Mutating a three-helix minibinder against MraZ

The starting design is a 76-residue minibinder that sits with helix 1 along its target and helices 2 and 3 around the target's C-terminal end. The target is the transcriptional regulator MraZ from Eubacteriales.

Target sequence: MFGKYKHTLDPKGRLFVPAKLREELGSSFYIAKAPDACLTIYTEEEWQKVLAHCNELPASKARIMRVFFANICKCEPDKQGRFLLPEDYRNYAGITQEVVFLGQAGRAEIWSAERYDEEERKYLTPEAIANAMEELGF

Starting binder: SGEARLERIARFLGRLVAHNPAGRREFAKQMVRILRRHPGKREEKLRSVREVLSLSDEDFAAFMRMLERVEAEMAQ

Here is the predicted structure of the unmutated complex.
Amino acid sequence: MFGKYKHTLDPKGRLFVPAKLREELGSSFYIAKAPDACLTIYTEEEWQKVLAHCNELPASKARIMRVFFANICKCEPDKQGRFLLPEDYRNYAGITQEVVFLGQAGRAEIWSAERYDEEERKYLTPEAIANAMEELGF
Amino acid sequence: SGEARLERIARFLGRLVAHNPAGRREFAKQMVRILRRHPGKREEKLRSVREVLSLSDEDFAAFMRMLERVEAEMAQ
């Protein structure tokens, strides 16, 4: 699942699944709030891996997982390929109208177009990239 | 934490290399400079790029094509 796709939120808070991602995302998928103030989309397959991993965790971590699961949104696109992005998720990600979908193997991300542009500008200087590479040990 | 910060940096740099041609190009330029300073470590460094940025086979191939192009440009 690859690519970068610009889409627009409709007045009812719905987004089209990008046509090139539709087959891989399937009839349902899960949206979670990510640390970078964006949203992560899990396919049904990737979601089952998350559930399997969580079932192996000690009981002491069960409380944290209950909070995580309470904040997961299952989305089922309609016949036109639209899904509702709930207001809580839009507010978290700063989404008002324009969004960017970023595809990766087994997962996708949804960003406010404005926030993604800001993050890109922050990192697209030669100095920022060189510093990031140094911190990562290259 | 410091590990969480490094993971965030790696994820974002991985997104740039995977989805932004200008970012991929600048990363490649920096990598050419690194490879010139570390002769004989090319395969080690490139394996690190793939692993640290969590690149798919397709995205790594796209990076390698960009790297080769940038190497040729910077050799002139």

On helix 1, binder R11 and R15 form salt bridges with target D36 and E109, while F12 and L16 lie against target Y123. Binder F27, M31, I34, V49 and V52 gather around the target's terminal F138. All structures and binding effects here are model predictions, and experiments might show otherwise. Each mutant is built on and compared with the best design so far, called the current lead.

1. Versus the starting design, the A10S+F27N mutant is probably a far weaker binder. In the starting design, binder A10 rests on target L136, and F27 on target I129, M133 and F138. The mutant has no reliable pose, so its contacts cannot be read. Both mutations put polar groups against hydrophobic surface, a plausible cost, but their shares are unknown. Neither is kept.

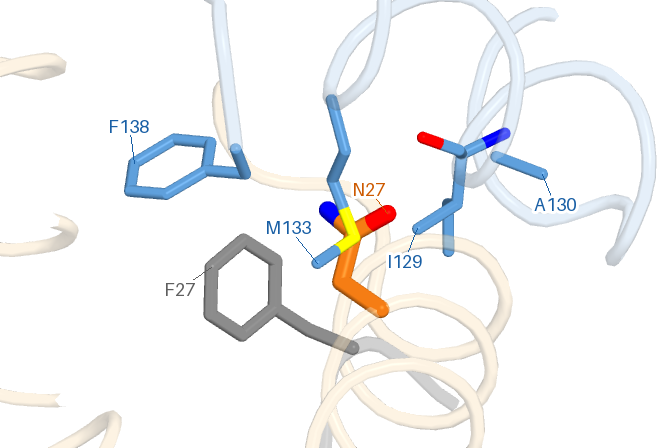
F27N, with the mutant laid onto the earlier design's pose, near target I129, A130, M133 and F138 (old side chain gray, new one orange, target residues blue). These views use one predicted model apiece and draw its polar contacts as dashes; some don't hold up in repeat predictions, and the text doesn't count them.

2. If the binder is given R8W, it will likely bind the target no differently. Binder R8 lies against target D36. The tryptophan keeps that contact, adds a hydrogen bond to D36 and reaches target W111, while binder L6 loses target L136. The added contacts bring no evident benefit, and R8 stays.

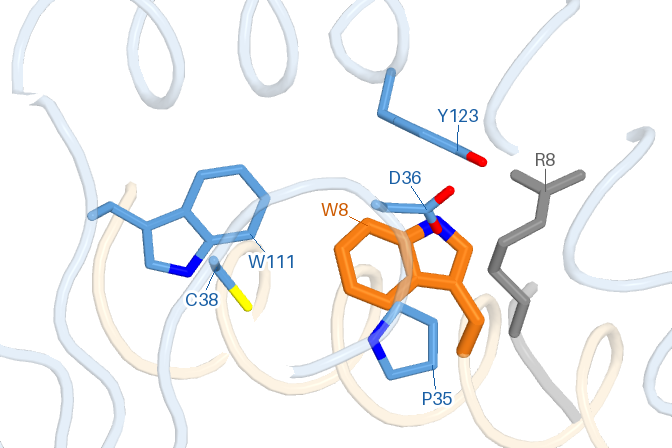
R8W beside target P35, D36, C38, W111 and Y123.

3. Per the model, L16Q+A22N probably does not alter affinity for the target. Binder L16 sits against target Y123 and L124, whereas the glutamine only grazes L124. Binder position 22 has no lasting target contact as either residue. The contacts do not explain why giving up the leucine's packing is tolerated. The current lead is unchanged.

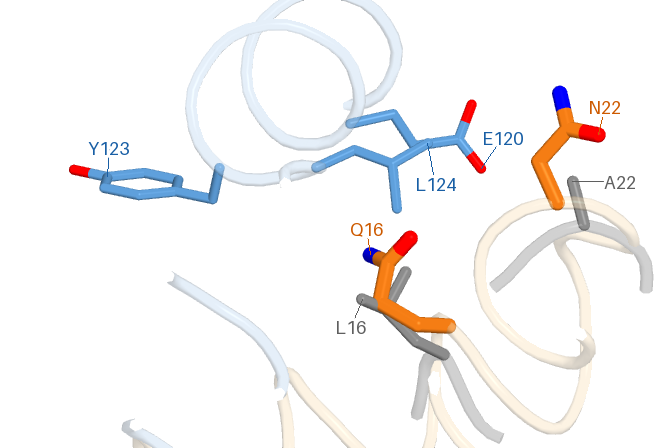
L16Q+A22N, with target E120, Y123 and L124.

4. Versus the current lead, the L6F+S56F mutant is probably the weaker binder. Binder L6 touches target E135 and L136, but the phenylalanine keeps only L136. Binder position 56, in a loop, trades target F2 for Q104, and binder V52 loses target L136. The added bulk may shift how the binder sits, though this pair cannot show which ring is responsible. Both are dropped.

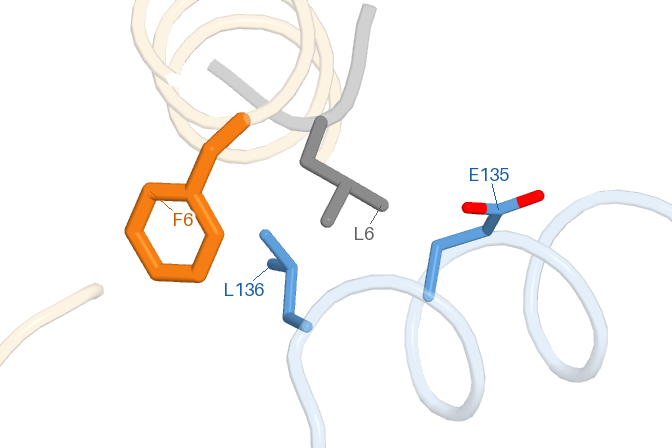
L6F next to target E135 and L136.

5. If the binder is given H19Y, it will likely bind the target much better. Binder H19, near the end of helix 1, touches only target L102. The tyrosine lies against target G3, K4 and L102 and hydrogen-bonds to the backbone of G3 and G103. Glycines leave backbone accessible, so the gain plausibly comes from a longer aromatic side chain that both covers this surface and offers it a hydroxyl. Binder R11 also gains a backbone hydrogen bond with target Q104, and R15 reaches target Y116. This mutant becomes the current lead.

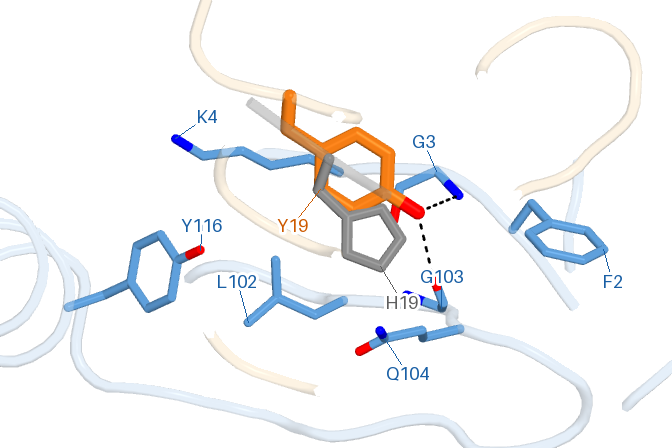
H19Y among target F2, G3, K4, L102, G103, Q104 and Y116.

6. Per the model, L6F alone probably leaves affinity about where it is. Binder position 6 again keeps target L136 and lets go of E135. This points toward S56F, or the combination, as the problem in mutant 4, although the background now includes Y19. L6 stays.

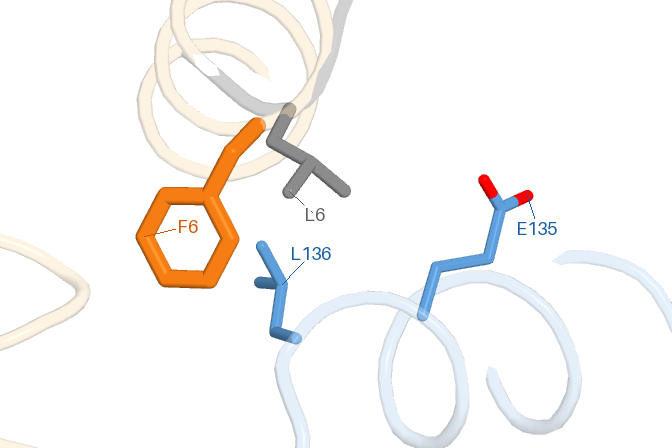
L6F with target E135 and L136.

7. Versus the current lead, the R8N+R11Y mutant is probably much the weaker binder. Binder position 8 only skims target D36 before and after. At binder position 11, the salt bridge to target E109 becomes a neutral hydrogen bond with some packing, and contact with target Q104 disappears. Binder E7 also loses its salt bridge to target R107. Since position 8 tolerates tryptophan, R11Y is the likelier culprit, but both mutations remove positive charge near an acidic patch. Neither is kept.

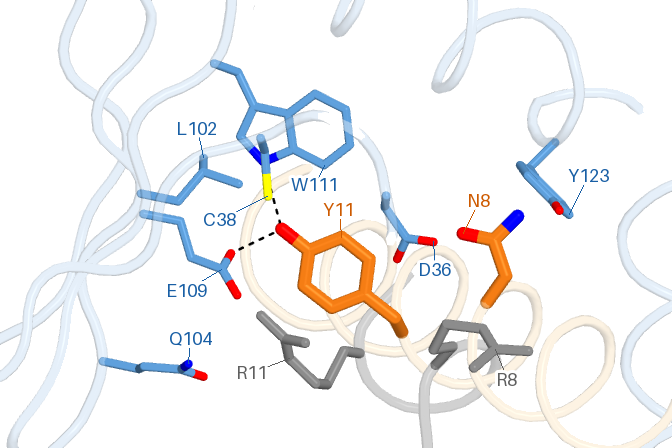
R8N+R11Y, with target D36, C38, L102, Q104, E109, W111 and Y123.

8. If the binder is given Y19R+L53F, it will likely bind the target far worse. Binder R19 merely brushes target F2, G3, G103 and Q104, without the tyrosine's packing or backbone hydrogen bonds. On binder helix 3, F53 keeps target F138 and adds L136, but loses the backbone hydrogen bond with target Q104. A flexible, charged arginine seems a poor substitute for the ring, in line with mutant 5, though L53F may contribute. The current lead stands.

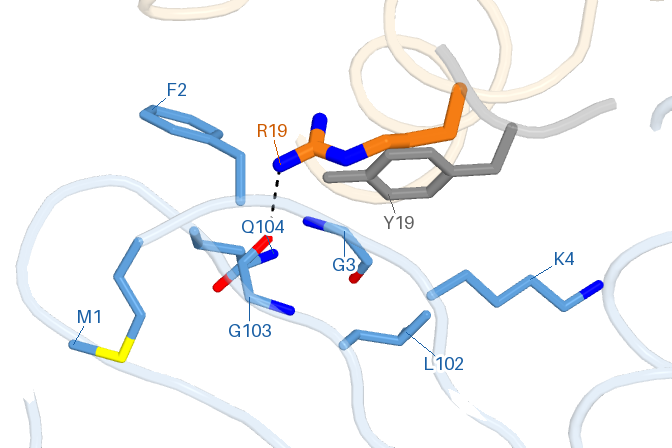
Y19R among target M1, F2, G3, K4, L102, G103 and Q104.

9. Per the model, L6R probably makes little difference to affinity. The binder's arginine still touches target L136 and replaces the leucine's packing against target E135 with hydrogen bonds to the backbone of both residues. Binder R11 meanwhile loses its bond with target Q104. Position 6 appears exposed enough to accept a charge. The mutation is not kept.

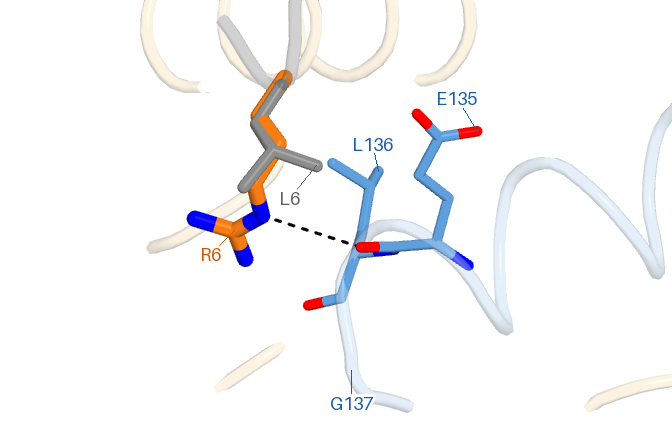
L6R beside target E135, L136 and G137.

10. Versus the current lead, the L6V mutant is probably an equally good binder. The shorter valine hardly reaches target E135 and L136, which the leucine lies against. With aromatic, charged and smaller residues all tolerated on this background, binder position 6 seems to contribute little. L6 remains.

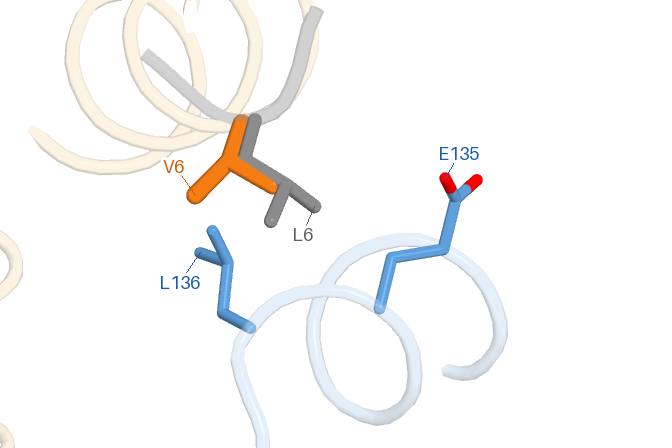
L6V near target E135 and L136.

11. If the binder is given L16Q+E26W, it will likely bind the target much worse. Binder L16 here contacts target E120, L124 and I129, while the glutamine only grazes target Y116 and L124. On binder helix 2, W26 keeps the glutamate's contacts with target P126 and I129 and adds T125. Binder E7 and R11 lose their bonds to target R107 and Q104, respectively. L16Q is tolerated in mutant 3, so the bulky tryptophan is suspect, but the leucine may matter more on this background. Both are dropped.

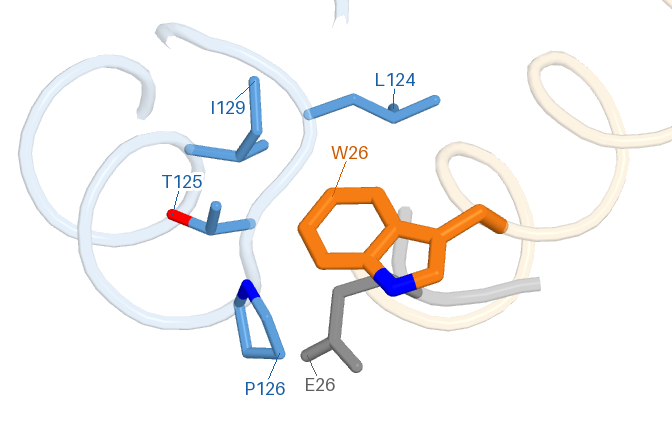
E26W with target L124, T125, P126 and I129.

12. Per the model, Q30H probably does not change affinity. Like the glutamine, binder H30 rests on target A130 and M133, and it adds a hydrogen bond to target E134. Binder E7 loses its salt bridge to target R107. One polar residue of moderate size appears to stand in for another. Q30 stays.

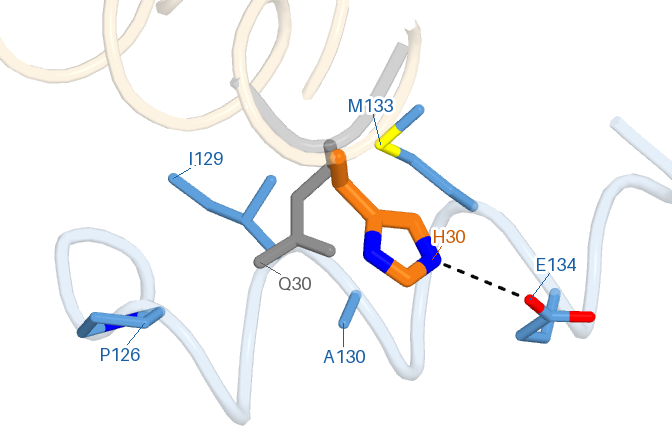
Q30H among target P126, I129, A130, M133 and E134.

13. Versus the current lead, the F12M+F27V mutant is probably the stronger binder. Binder F12 touches only target Y123 in the lead, whereas the methionine extends across Y116, E119, E120 and Y123. Binder V27 keeps the phenylalanine's contacts with target I129 and M133. Binder R15 gains a salt bridge to target D36 and contact with W111, although the bonds to target R107 and Q104 go. A flexible methionine and a compact valine may let the helices settle more closely, but neither is tested alone. Both are carried forward in the new current lead.

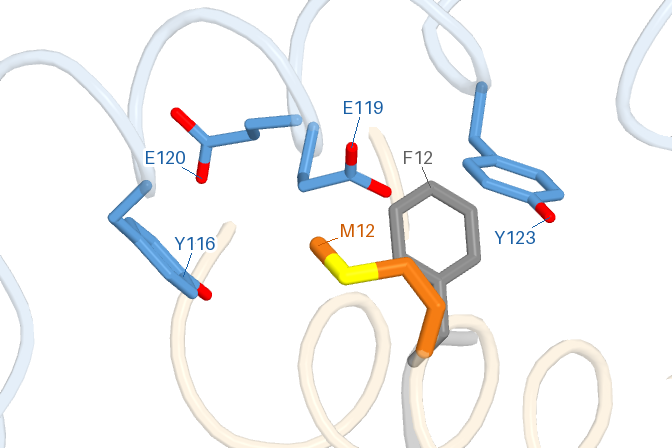
F12M against target Y116, E119, E120 and Y123.

14. If the binder is given Q30L+I34V, it will likely bind the target far worse. Binder Q30 now hydrogen-bonds to the backbone of target P126. The leucine cannot, although it adds contact with target I129, which binder V27 loses. Shortening binder I34 to valine keeps target F138 but gives up M133. The lost hydrogen bond and the thinner packing could each matter. Neither mutation is kept.

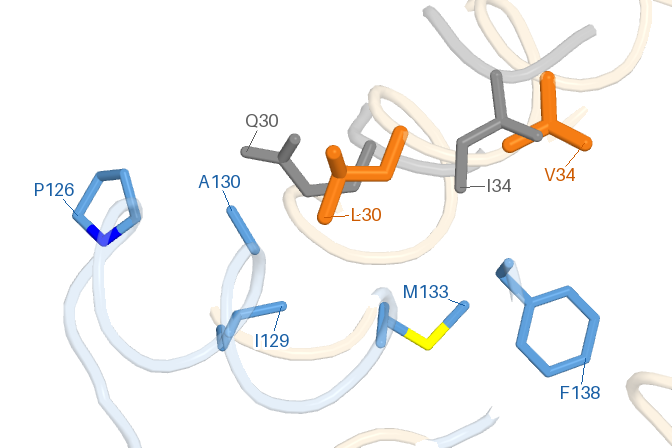
Q30L+I34V, with target P126, I129, A130, M133 and F138.

15. Per the model, E26H+Q30I probably lowers affinity sharply. Binder H26 touches target P126 and I129, as the glutamate does. Binder I30 repeats the pattern of the leucine: the bond to the target P126 backbone goes, and target I129 is gained at the expense of binder V27. The repetition suggests that position 30 prefers a polar side chain, though both tests include another mutation. The current lead stands.

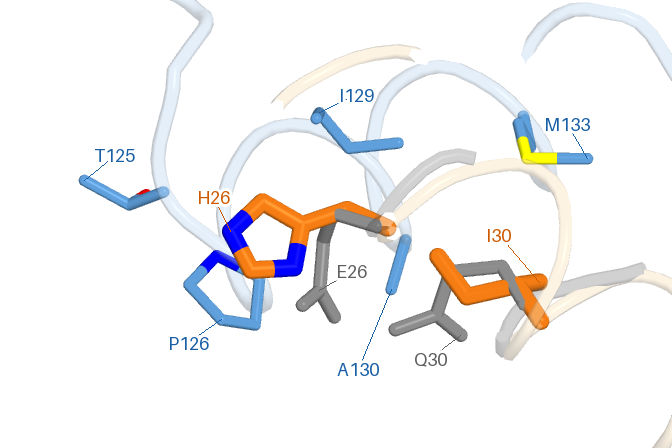
E26H+Q30I, with target T125, P126, I129, A130 and M133.

16. Versus the current lead, the I34R+V49L mutant is probably the weaker binder. Binder R34 keeps target M133 and F138, adding a salt bridge to E134 and hydrogen bonds to the backbone of A130 and F138. Binder position 49 touches target F138 as either residue. Elsewhere, binder M12 loses target Y116, R15 its salt bridge to target D36, and Q30 its bond to target P126. Larger residues around F138 may disturb the fit by more than the new bonds repay. Both are dropped.

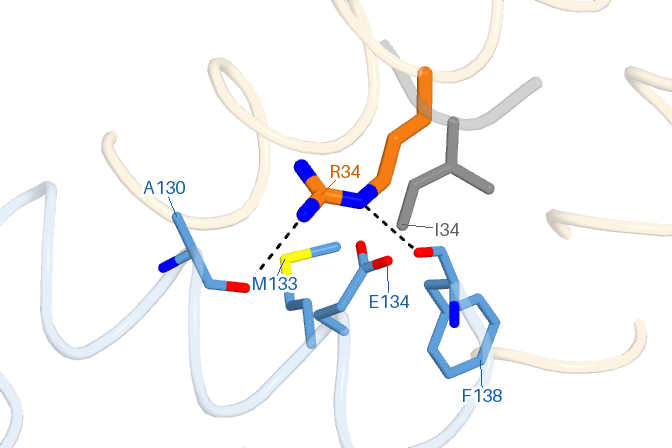
I34R beside target A130, M133, E134 and F138.

17. If the binder is given A10Y+L13E, it will likely bind the target much worse. Binder Y10 touches only target L136, as the alanine does. Binder E13 keeps the leucine's contact with target A132 and adds L136, which places a carboxylate against nonpolar side chains. Binder R11 also loses its salt bridge to target D36. Burying a charge is a plausible cost, as is crowding by the tyrosine, and the pair does not separate them. Neither is kept.

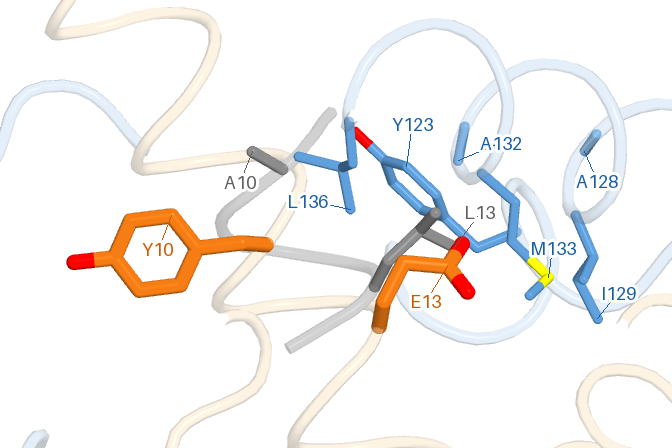
A10Y+L13E, with target Y123, A128, I129, A132, M133 and L136.

18. Per the model, L6F on this background probably lowers affinity. Locally it behaves as in mutant 6, keeping target L136 and losing E135. This time, binder M12, R15 and Y19 also lose contacts with target Y116, D36 and G103, respectively. The local contacts do not explain the different outcome, but the ring may shift helix 1 now that M12 and V27 are present. L6 stays.

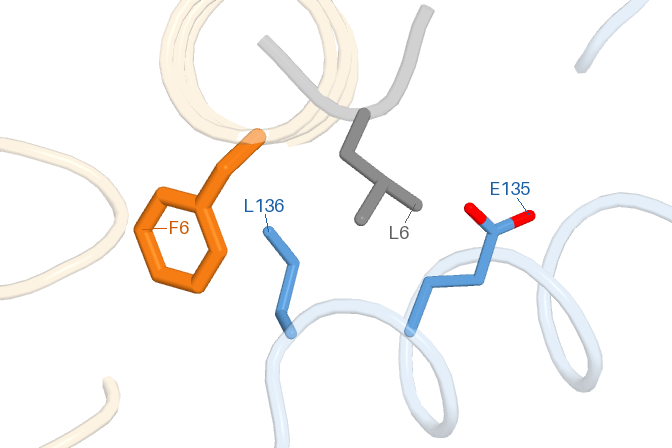
L6F alongside target E135 and L136.

19. Versus the current lead, the E26K+Q30D mutant is probably the weaker binder. Binder K26 keeps target P126 and I129 and adds L124. Binder D30 still touches target A130 and M133, but its hydrogen bond goes to the backbone of A130 instead of P126. The aspartate may be too short, or its charge unwelcome near target E134, and the charge reversal at position 26 could also contribute. Both are dropped.

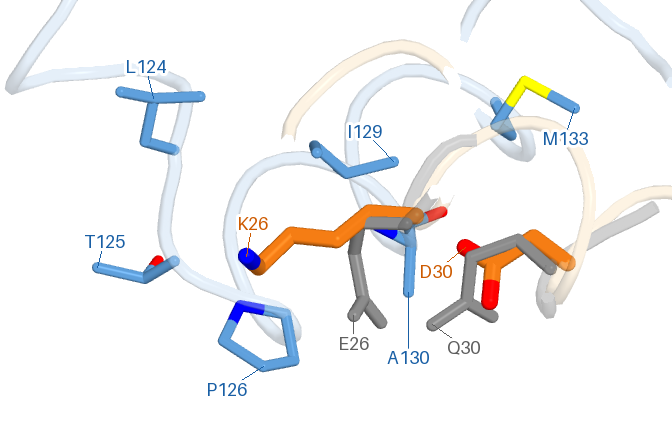
E26K+Q30D, with target L124, T125, P126, I129, A130 and M133.

The best design overall is mutant 13, which carries F12M+H19Y+F27V. It is predicted to bind far better than the starting design, with a confidently modelled interface.

Final binder: SGEARLERIARMLGRLVAYNPAGRREVAKQMVRILRRHPGKREEKLRSVREVLSLSDEDFAAFMRMLERVEAEMAQ

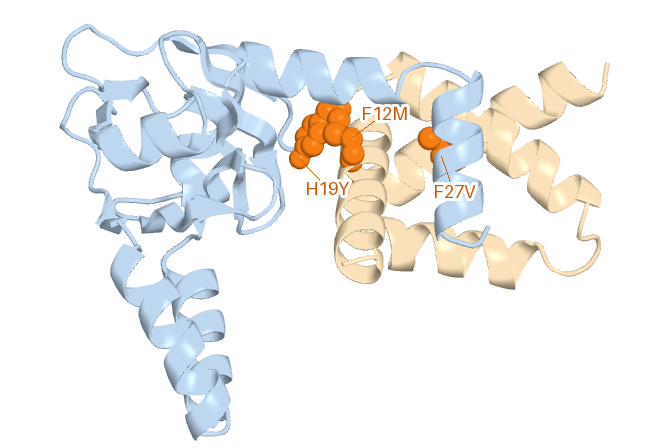
The whole final complex, with the target pale blue, the binder pale orange and the side chains that differ from the start as orange spheres.

Against this target, the predictions most clearly favor tyrosine at binder position 19, where the ring covers target G3, L102 and G103 and the hydroxyl can reach the backbone. They also favor keeping binder R11 and R15 opposite the acidic target residues D36 and E109, although R15 itself is never mutated. Methionine at binder position 12, along target Y116 to Y123, and valine at 27, on target I129 and M133, are favored as a pair.

Around target A132, M133, L136 and F138, the preferred designs retain a nonpolar binder surface: A10, L13, M31, I34, V49 and V52. At binder position 30 they have a neutral polar residue, glutamine, with histidine comparable on the one background tested. Binder positions 6 and 8 offer no predicted gain from the substitutions tried, and tolerance at 6 depends on the rest of the design.

The predictions argue against polar or charged residues in that nonpolar surface, aliphatic residues at binder position 30, and replacing R11, Y19 or E26. These warnings come from paired mutations, so their assignment to single positions is tentative. Extra hydrogen bonds or bulk do not by themselves improve predicted binding, particularly when established contacts are lost elsewhere.